# Mutations in a nanobody designed against a DUF2188 protein

The target is a DUF2188 domain-containing protein from Hyphomicrobiales, and the sequence used may represent a single domain of it. The site spans a helical stretch near the C-terminus and the neighbouring strands and loops.

Target sequence: MVTVQSGRHTYYVVQSFSLADGGYVMDKPIEARSEEAALAAARRLAVTKAVTLAFSRAGDPATGEFDGAVLIFSNGELPEELAGALGV

Starting nanobody (VHH): QVQLQESGGGLVQPGGSLRLSCAASGFTFSDYYMSWVRQAPGEGREWVSDISKSGKDKFYADSVKGRFTIARDNVKNTLYLLMDSLKSDDTAVYYCARTKKPLFLFGGGGADHWGQGTQVTVSS

Structure prediction before any mutation:
């Protein structure tokens, strides 16, 4: 058995939003294999989506302990309160 | 002292409508994002909708788009979920939650208080 110093892994997520009457609709998130893959997917989605984010989260799925999201990419006009929550 | 109390659930036929309310007390309501989350029998919790502190920005899961509307009244300290065109898949206990950051980005760990829930049952 190979012992890993922690079970922590970094996960890369691409999240896009469509505009609809009355608000933003969250599309299904995409898990990417790397930061580069997340950026590539986010850039493609940004062509057609109102808002596109890519971010990473480090954590341990076995324990459910995850750090807060770290923003990698954003495109589109973020609502002011959401931008504040993301630190942008 | 923080209290969130949901109401308005019930039994309804497919295609029907319901209005859920969540009465908030014991805190400054307008300082928080508010969320609706639902849980069907035997399933995990599913995020439904978030609303910003001012009520200006609203976010919906794809599963409810075009059918559900979130709203808040910061004078009455009340959160609402208007549910139209209900389907059997909408059957669940609906919870309101208070968060300092949008729940859809931070998961259940972003919520610091939950209501007791109100049952919505959609059946023919």
């Amino acid at each position: 058995m190979v012992t890993v110093q922690s079970g922590r892994h970094t996960y890369y997520v691409v999240q896009s939003f469509s505009l609809a009457d009355g608000g933003y609709v969250m599309d299904k998130p995409i898990e990417a294999r790397s930061e580069e893959a997340a950026l590539a997917a986010a850039r493609r989605l940004a062509v057609t989506k109102a808002v596109t984010l890519a971010f990473s989260r480090a954590g341990d799925p076995a324990t459910g302990e995850f750090d807060g999201a770290v923003l990698i990419f954003s495109n589109g006009e973020l609502p002011e309160e959401l931008a504040g929550a993301l630190g942008v | 002292q923080v209290q969130l109390q949901e109401s308005g659930g019930g039994l309804v036929q497919p295609g029907g409508s319901l209005r859920l309310s969540c009465a908030a007390s014991g805190f400054t309501f307008s300082d928080y994002y508010m969320s609706w989350v639902r849980q069907a029998p035997g399933e995990g919790r599913e995020w439904v909708s978030d609303i910003s502190k001012s009520g200006k920005d609203k976010f919906y899961a794809d599963s409810v788009k075009g059918r559900f509307t979130i709203a808040r009244d910061n004078v009455k300290n009340t959160l609402y979920l208007l549910m139209d065109s209900l389907k059997s898949d909408d059957t669940a206990v609906y919870y309101c939650a208070r968060t300092k950051k949008p729940l859809f980005l931070f998961g259940g760990g972003g919520a610091d208080h939950w209501g007791q829930g109100t049952q919505v049952t959609v059946s023919s």

All structures and binding outcomes described here come from computation, and none has been measured. Residues are numbered sequentially along each chain, not by an antibody scheme. Each trial mutates the incumbent, the highest-ranking binder so far, and is compared with it.

## Trial 1: Tyr33Asp and Ser52Ile

Binder Tyr33 in CDR1 and Ser52 in CDR2 both rest against target Glu81 and hydrogen-bond to it, the tyrosine to its backbone. With aspartate and isoleucine in their places, the variant ranks lower and is set aside. It has no reliable bound pose. Aspartate may repel the glutamate, and isoleucine lacks serine's hydroxyl, but the effects cannot be separated.

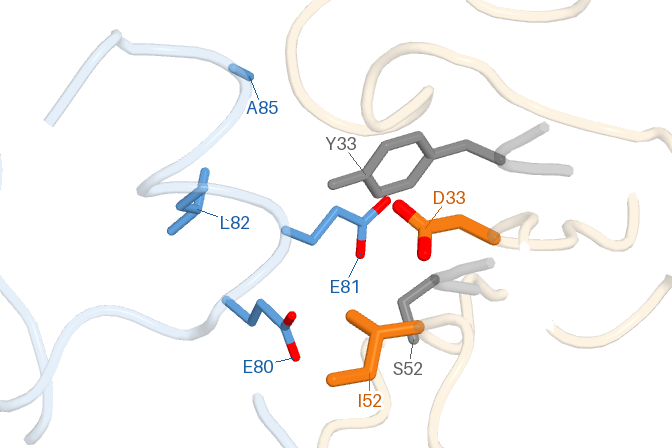
Tyr33Asp and Ser52Ile near target Glu80, Glu81, Leu82 and Ala85, with old side chains in gray, new ones in orange and target residues in blue. Each close-up shows one of several predicted models, with close polar atoms joined by dashes; the description keeps to bonds found in a majority of the models.

## Trial 2: Lys101Glu and Pro102Leu

In CDR3, Lys101 grazes target Ala85 and Pro102 sits against it. Changing them to glutamate and leucine leaves predicted binding about the same, and the incumbent stays. Glu101 forms a salt bridge with target Arg57, Leu102 meets target Leu82, and binder Phe106 settles against the arginine. Lost hydrogen bonds from binder Tyr33 and Leu105 may offset these gains.

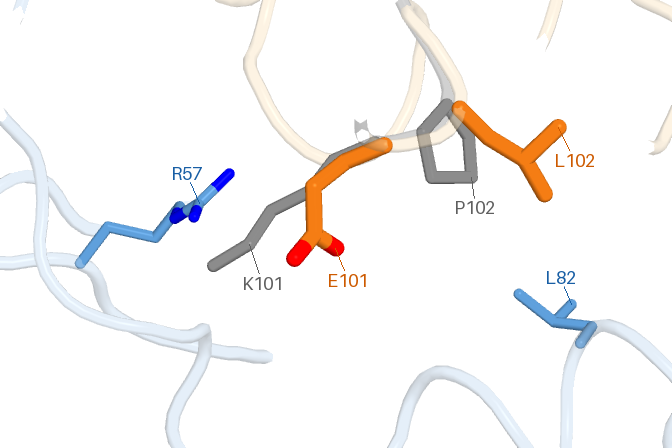
Lys101Glu and Pro102Leu with target Arg57 and Leu82, the old binder laid onto the new pose.

## Trial 3: Ser54His

Histidine replaces CDR2 Ser54, whose backbone hydrogen-bonds to target Glu81. The ranking hardly moves, and the mutation is not kept. His54 only brushes the glutamate, suggesting that this bond is dispensable.

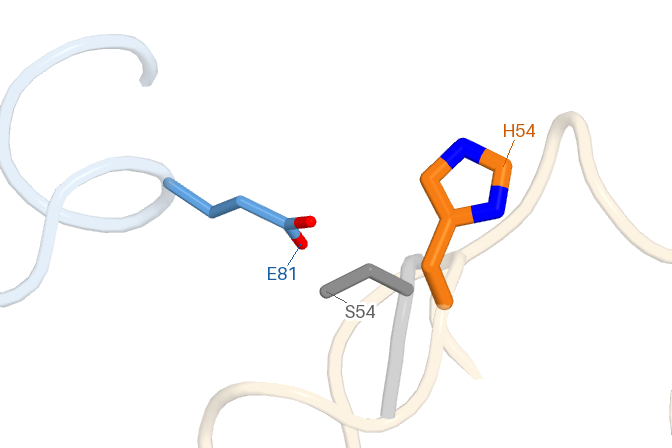
Ser54His beside target Glu81.

## Trial 4: Lys58Gln

Lys58 in CDR2, which shares a backbone hydrogen bond with target Tyr24, becomes glutamine. Predicted binding is weaker, so lysine stays. No dependable pose emerges, and the backbone contact does not explain the loss, since glutamine could make it too.

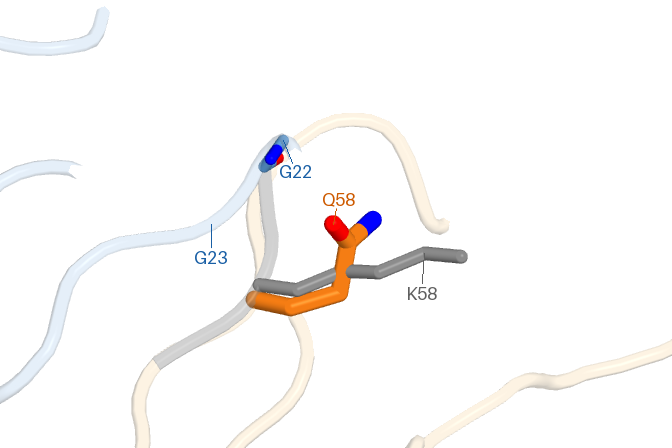
Lys58Gln beside target Gly22 and Gly23.

## Trial 5: Asp57Leu

Binder Asp57 in CDR2 lies against target Pro79, just before the helix. Its leucine variant ranks lower and is dropped. The complex cannot be modelled with confidence, but leucine is fairly close in size, so the loss of polarity may be responsible.

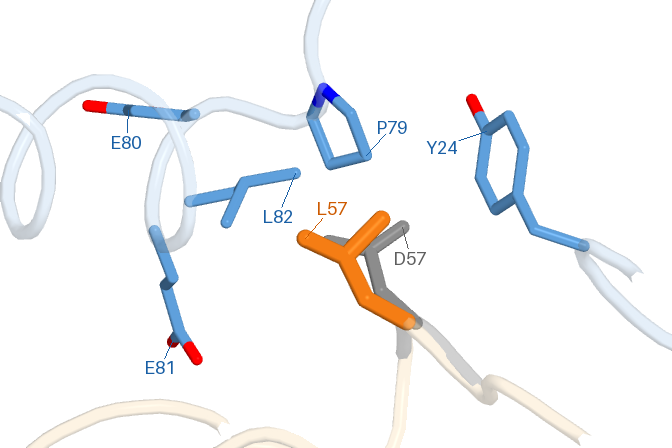
Asp57Leu near target Tyr24 and Pro79 to Leu82, the variant laid onto the earlier design's pose.

## Trial 6: Asp57Leu and Pro102Ile

Asp57Leu, next to target Pro79, is now paired with isoleucine at binder Pro102, which contacts target Ala85. The pair ranks below the incumbent and has no trustworthy pose. A branched hydrophobic residue at 102 apparently cannot make up for the missing aspartate.

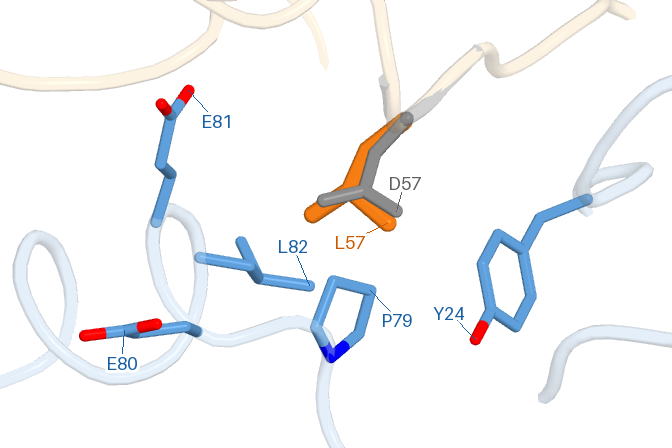
Asp57Leu in the double mutant, overlaid on the earlier pose, with target Tyr24 and Pro79 to Leu82.

## Trial 7: Asp57Pro

Proline takes the place of binder Asp57 against target Pro79. Predicted binding weakens, and the incumbent is retained. The pose is uncertain; proline removes the carboxylate and restricts the backbone, and either could matter.

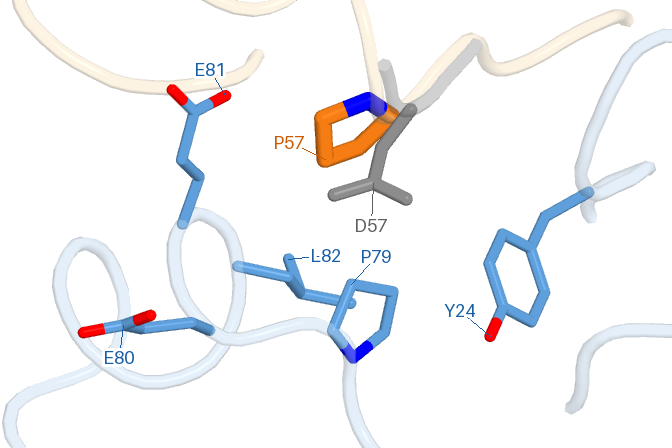
Asp57Pro with target Tyr24 and Pro79 to Leu82.

## Trial 8: Asp57Thr

The same aspartate, beside target Pro79, becomes the small polar threonine. This variant ranks lower and is discarded. It has no well-defined pose, but alongside leucine and proline it suggests that the position needs aspartate's particular charge or geometry, beyond polarity alone.

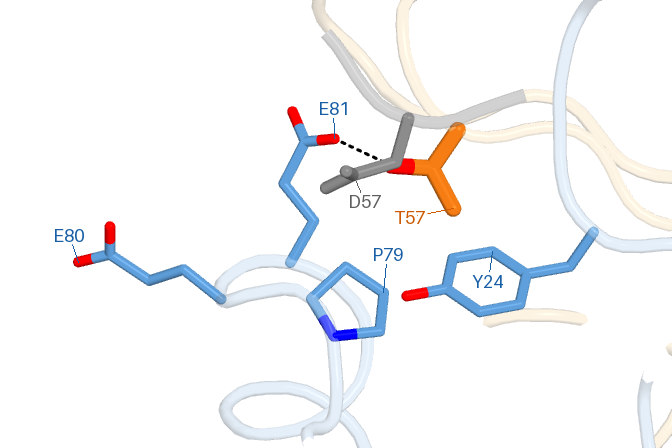
Asp57Thr with target Tyr24, Pro79, Glu80 and Glu81.

## Trial 9: Asp57Leu and Phe106Pro

Asp57Leu, at the contact with target Pro79, is combined with proline at CDR3 Phe106, which lightly touches target Arg57, Ala69 and Ala85. Predicted binding is weaker, and neither mutation is kept. No reliable pose results. Because Asp57Leu ranks lower alone, the proline's own effect is unclear.

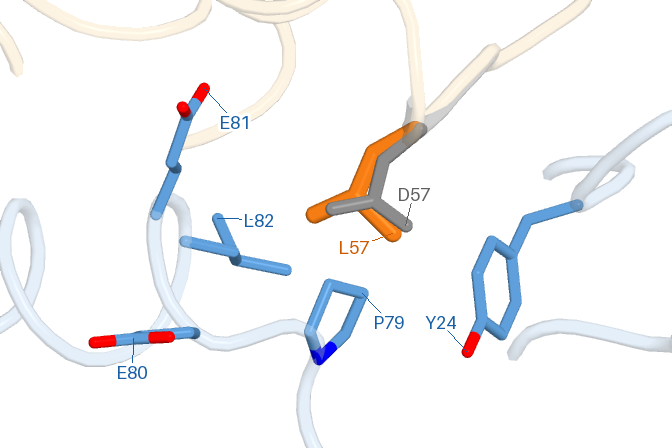
Asp57Leu with target Tyr24 and Pro79 to Leu82, this variant superposed on the earlier pose.

## Trial 10: Lys101Glu and Phe106Leu

Binder Lys101, marginally in contact with target Ala85, becomes glutamate, and Phe106, skimming target Arg57, Ala69 and Ala85, becomes leucine. The variant ranks higher and is the new incumbent. The backbone hydrogen bond to target Arg57 passes from binder Leu105 to Leu106, and binder Asp57 gains one to the backbone of target Glu81. Glu101 only grazes target Gly68, Ala69 and Ala85, with no salt bridge. CDR3 may be better seated, though neither mutation can be credited alone.

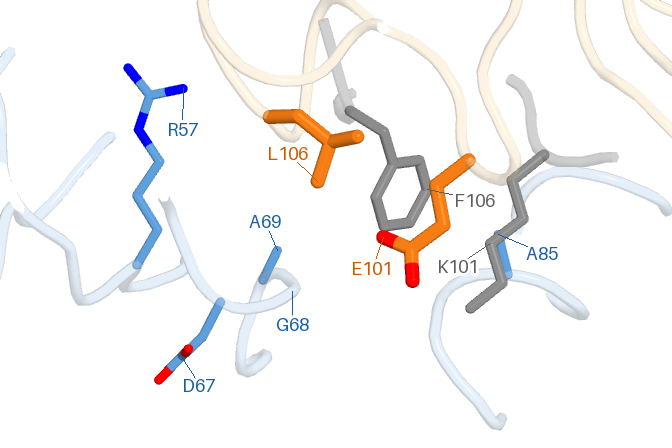
Lys101Glu and Phe106Leu with target Arg57, Asp67, Gly68, Ala69 and Ala85.

## Trial 11: Ser52Lys and Leu105Trp

Lysine replaces binder Ser52, a hydrogen-bond partner of target Glu81, and tryptophan replaces CDR3 Leu105, which nestles against target Phe55, Leu82 and Leu86. Predicted binding is far weaker, and both are rejected. With no dependable pose, crowding by either larger side chain is only a plausible explanation.

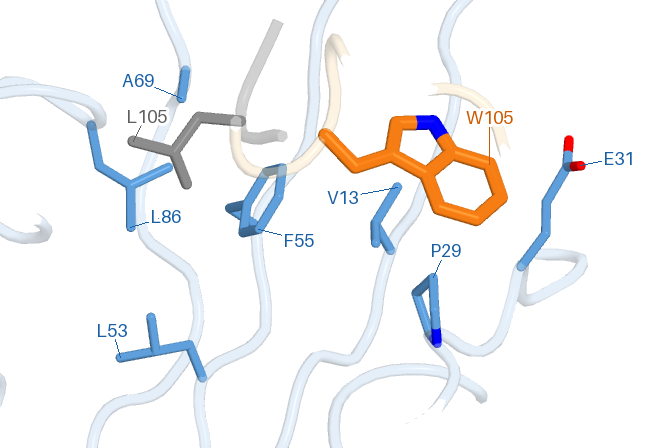
Leu105Trp among target residues including Leu53, Phe55, Ala69 and Leu86.

## Trial 12: Asp57Lys and Pro102Leu

Binder Asp57 now touches target Pro79 and bonds to the backbone of Glu81, close to that residue's like charge. It becomes lysine, while binder Pro102, on target Ala85, becomes leucine. The variant ranks far below the incumbent and cannot be placed reliably. Pro102Leu is tolerated in trial 2, in a different background, so suspicion falls on the lysine. Exposed backbone amides at the start of a helix generally favor a carboxylate, which may outweigh the nearby repulsion.

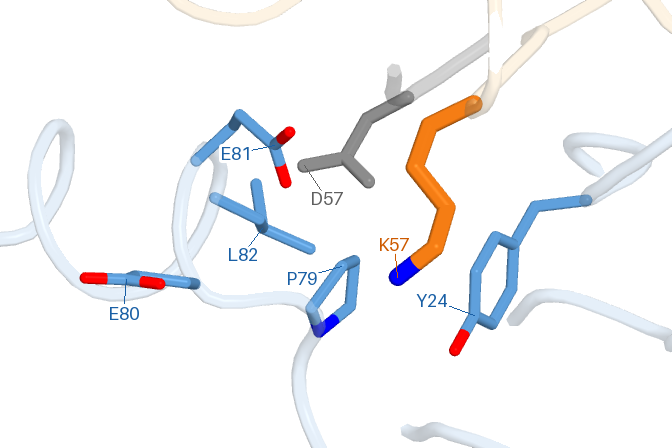
Asp57Lys with target Tyr24 and Pro79 to Leu82.

## Trial 13: Lys56Arg

Lys56 in CDR2, which scarcely reaches target Glu81, is exchanged for arginine. Predicted binding is essentially unchanged, so lysine remains. Arg56 makes a salt bridge with target Glu80, and binder Leu105 regains its backbone bond to target Arg57. The bridge may add little because water competes for both charges.

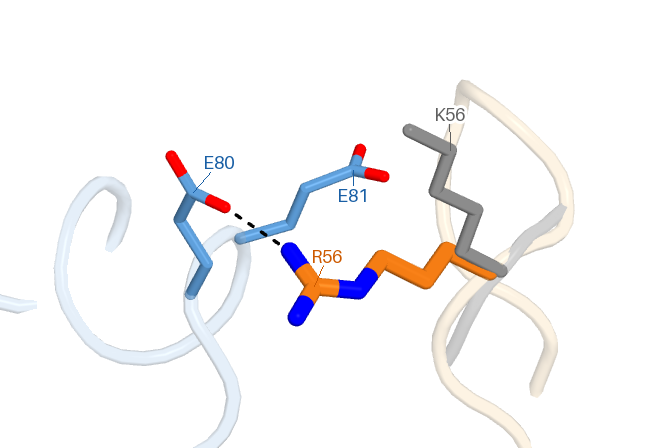
Lys56Arg beside target Glu80 and Glu81.

## Trial 14: Ser52Asp and Lys58Tyr

Binder Ser52, bonded to target Glu81, becomes aspartate, and Lys58, paired by its backbone with target Tyr24, becomes tyrosine. The result ranks far lower and is not carried forward. Its pose is unresolved. Aspartate could repel the glutamate, but losing Lys58 is also costly in trial 4, so both may contribute.

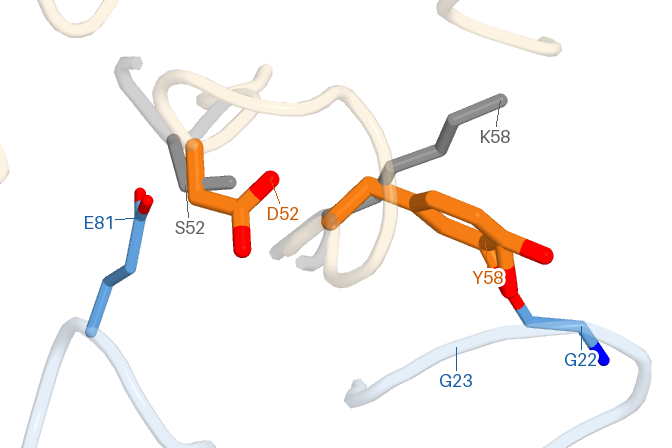
Ser52Asp and Lys58Tyr with target Gly22, Gly23 and Glu81.

## Trial 15: Tyr33Phe

In the incumbent, Tyr33 leans on target Glu81 and hydrogen-bonds to the backbone of Glu81 and Leu82. Phenylalanine removes only its hydroxyl. Predicted binding is stronger, and the variant becomes the incumbent. Phe33 keeps the packing without the bonds, suggesting that the ring is what counts and that the hydroxyl does not repay the cost of shedding water.

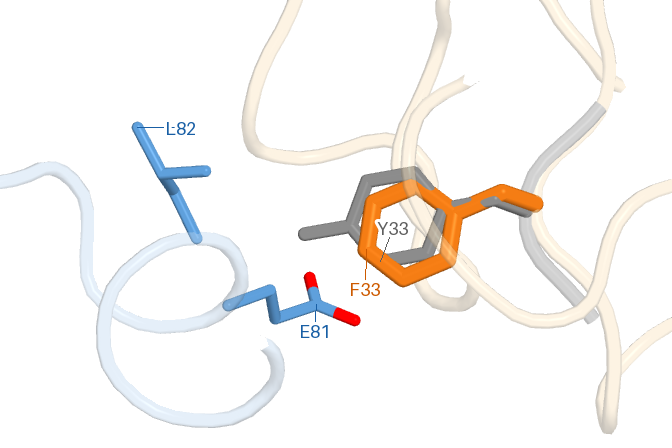
Tyr33Phe against target Glu81 and Leu82.

## Trial 16: Lys56His and Phe59Ile

Histidine replaces binder Lys56, now in a salt bridge with target Glu80. Isoleucine replaces CDR2 Phe59, which contacts target Phe17, Tyr24, Met26, Pro79 and Leu82. The variant ranks far lower, and the incumbent stands.

His56 holds no lasting contact, and Ile59 no longer reaches Met26 or Pro79. Binder Phe104 and Leu105 lose target Leu82, binder Asp57 trades its bond to target Glu81 for contact with Leu82, and binder Asp62 approaches the like-charged target Asp27. As a bridge from position 56 adds little in trial 13, the missing aromatic ring is the likelier cause, though it is not isolated.

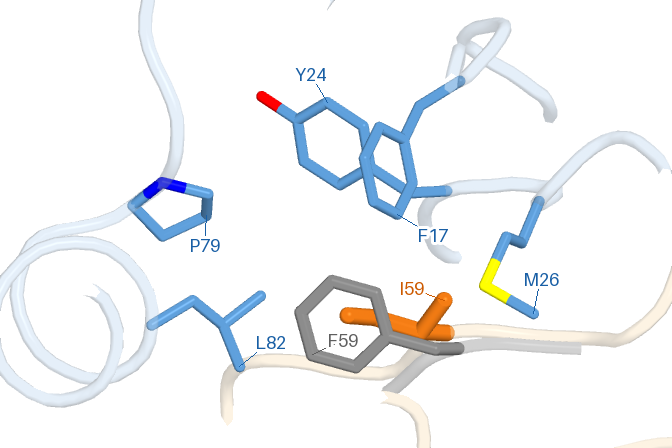
Phe59Ile among target Phe17, Tyr24, Met26, Pro79 and Leu82.

## Trial 17: Phe33Trp and Gly108Pro

Binder Phe33, resting on target Glu81, is enlarged to tryptophan, and CDR3 Gly108, which has no persistent target contact, becomes proline. The pair ranks higher and is adopted. Trp33 covers target Leu82 as well as Glu81, while Pro108 still makes no stable contact. Broader packing, a stiffer loop or both could account for the gain.

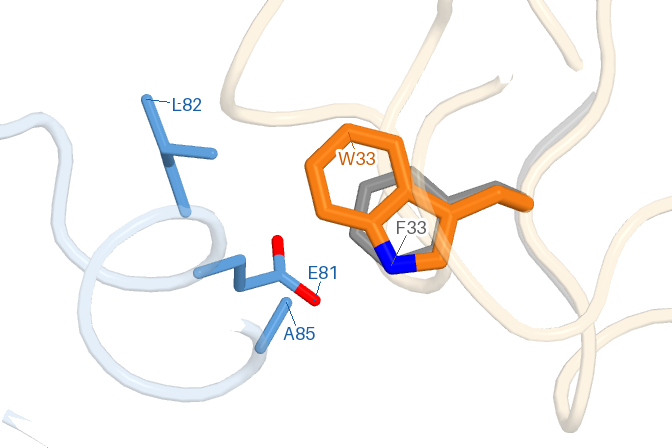
Phe33Trp with target Glu81, Leu82 and Ala85.

## The resulting design and the target's preferences

The best design overall carries Tyr33Trp, Lys101Glu, Phe106Leu and Gly108Pro. It ranks far higher than the start, and its interface is predicted with moderate confidence.

Final sequence: QVQLQESGGGLVQPGGSLRLSCAASGFTFSDYWMSWVRQAPGEGREWVSDISKSGKDKFYADSVKGRFTIARDNVKNTLYLLMDSLKSDDTAVYYCARTKEPLFLLGPGGADHWGQGTQVTVSS

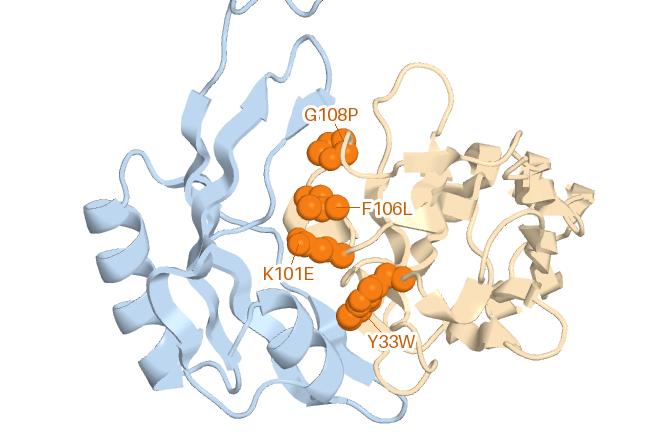
The final complex, with the target in pale blue, the binder in pale orange and side chains that differ from the start as orange spheres.

Around target Pro79 to Leu82, the predictions favor an aromatic ring without a hydroxyl at binder position 33 and aspartate at 57, which bonds to the backbone of target Glu80 and Glu81. A small hydrogen-bond donor, serine, appears to suit position 52, although it is only changed in paired mutations.

Along target Tyr24 to Met26, the modelled interface relies on backbone bonds from binder Lys58, Tyr60 and Asp62, flanked by framework Trp47 and Lys65. The target's hydrophobic surface is covered by binder Phe59, Pro102, Phe104 and Leu105, while the backbones of Leu105 and Leu106 engage target Arg57. Paired mutations point to an aromatic residue at 59 and a moderately sized aliphatic one at 105.

The predictions disfavor replacing binder Asp57 or Lys58 and, less certainly, adding bulk or charge at 52, placing an acid at 33, shrinking 59 or enlarging 105. Variants whose new side chains form salt bridges rank no higher, so close packing and backbone hydrogen bonding appear to be the better priorities against this target.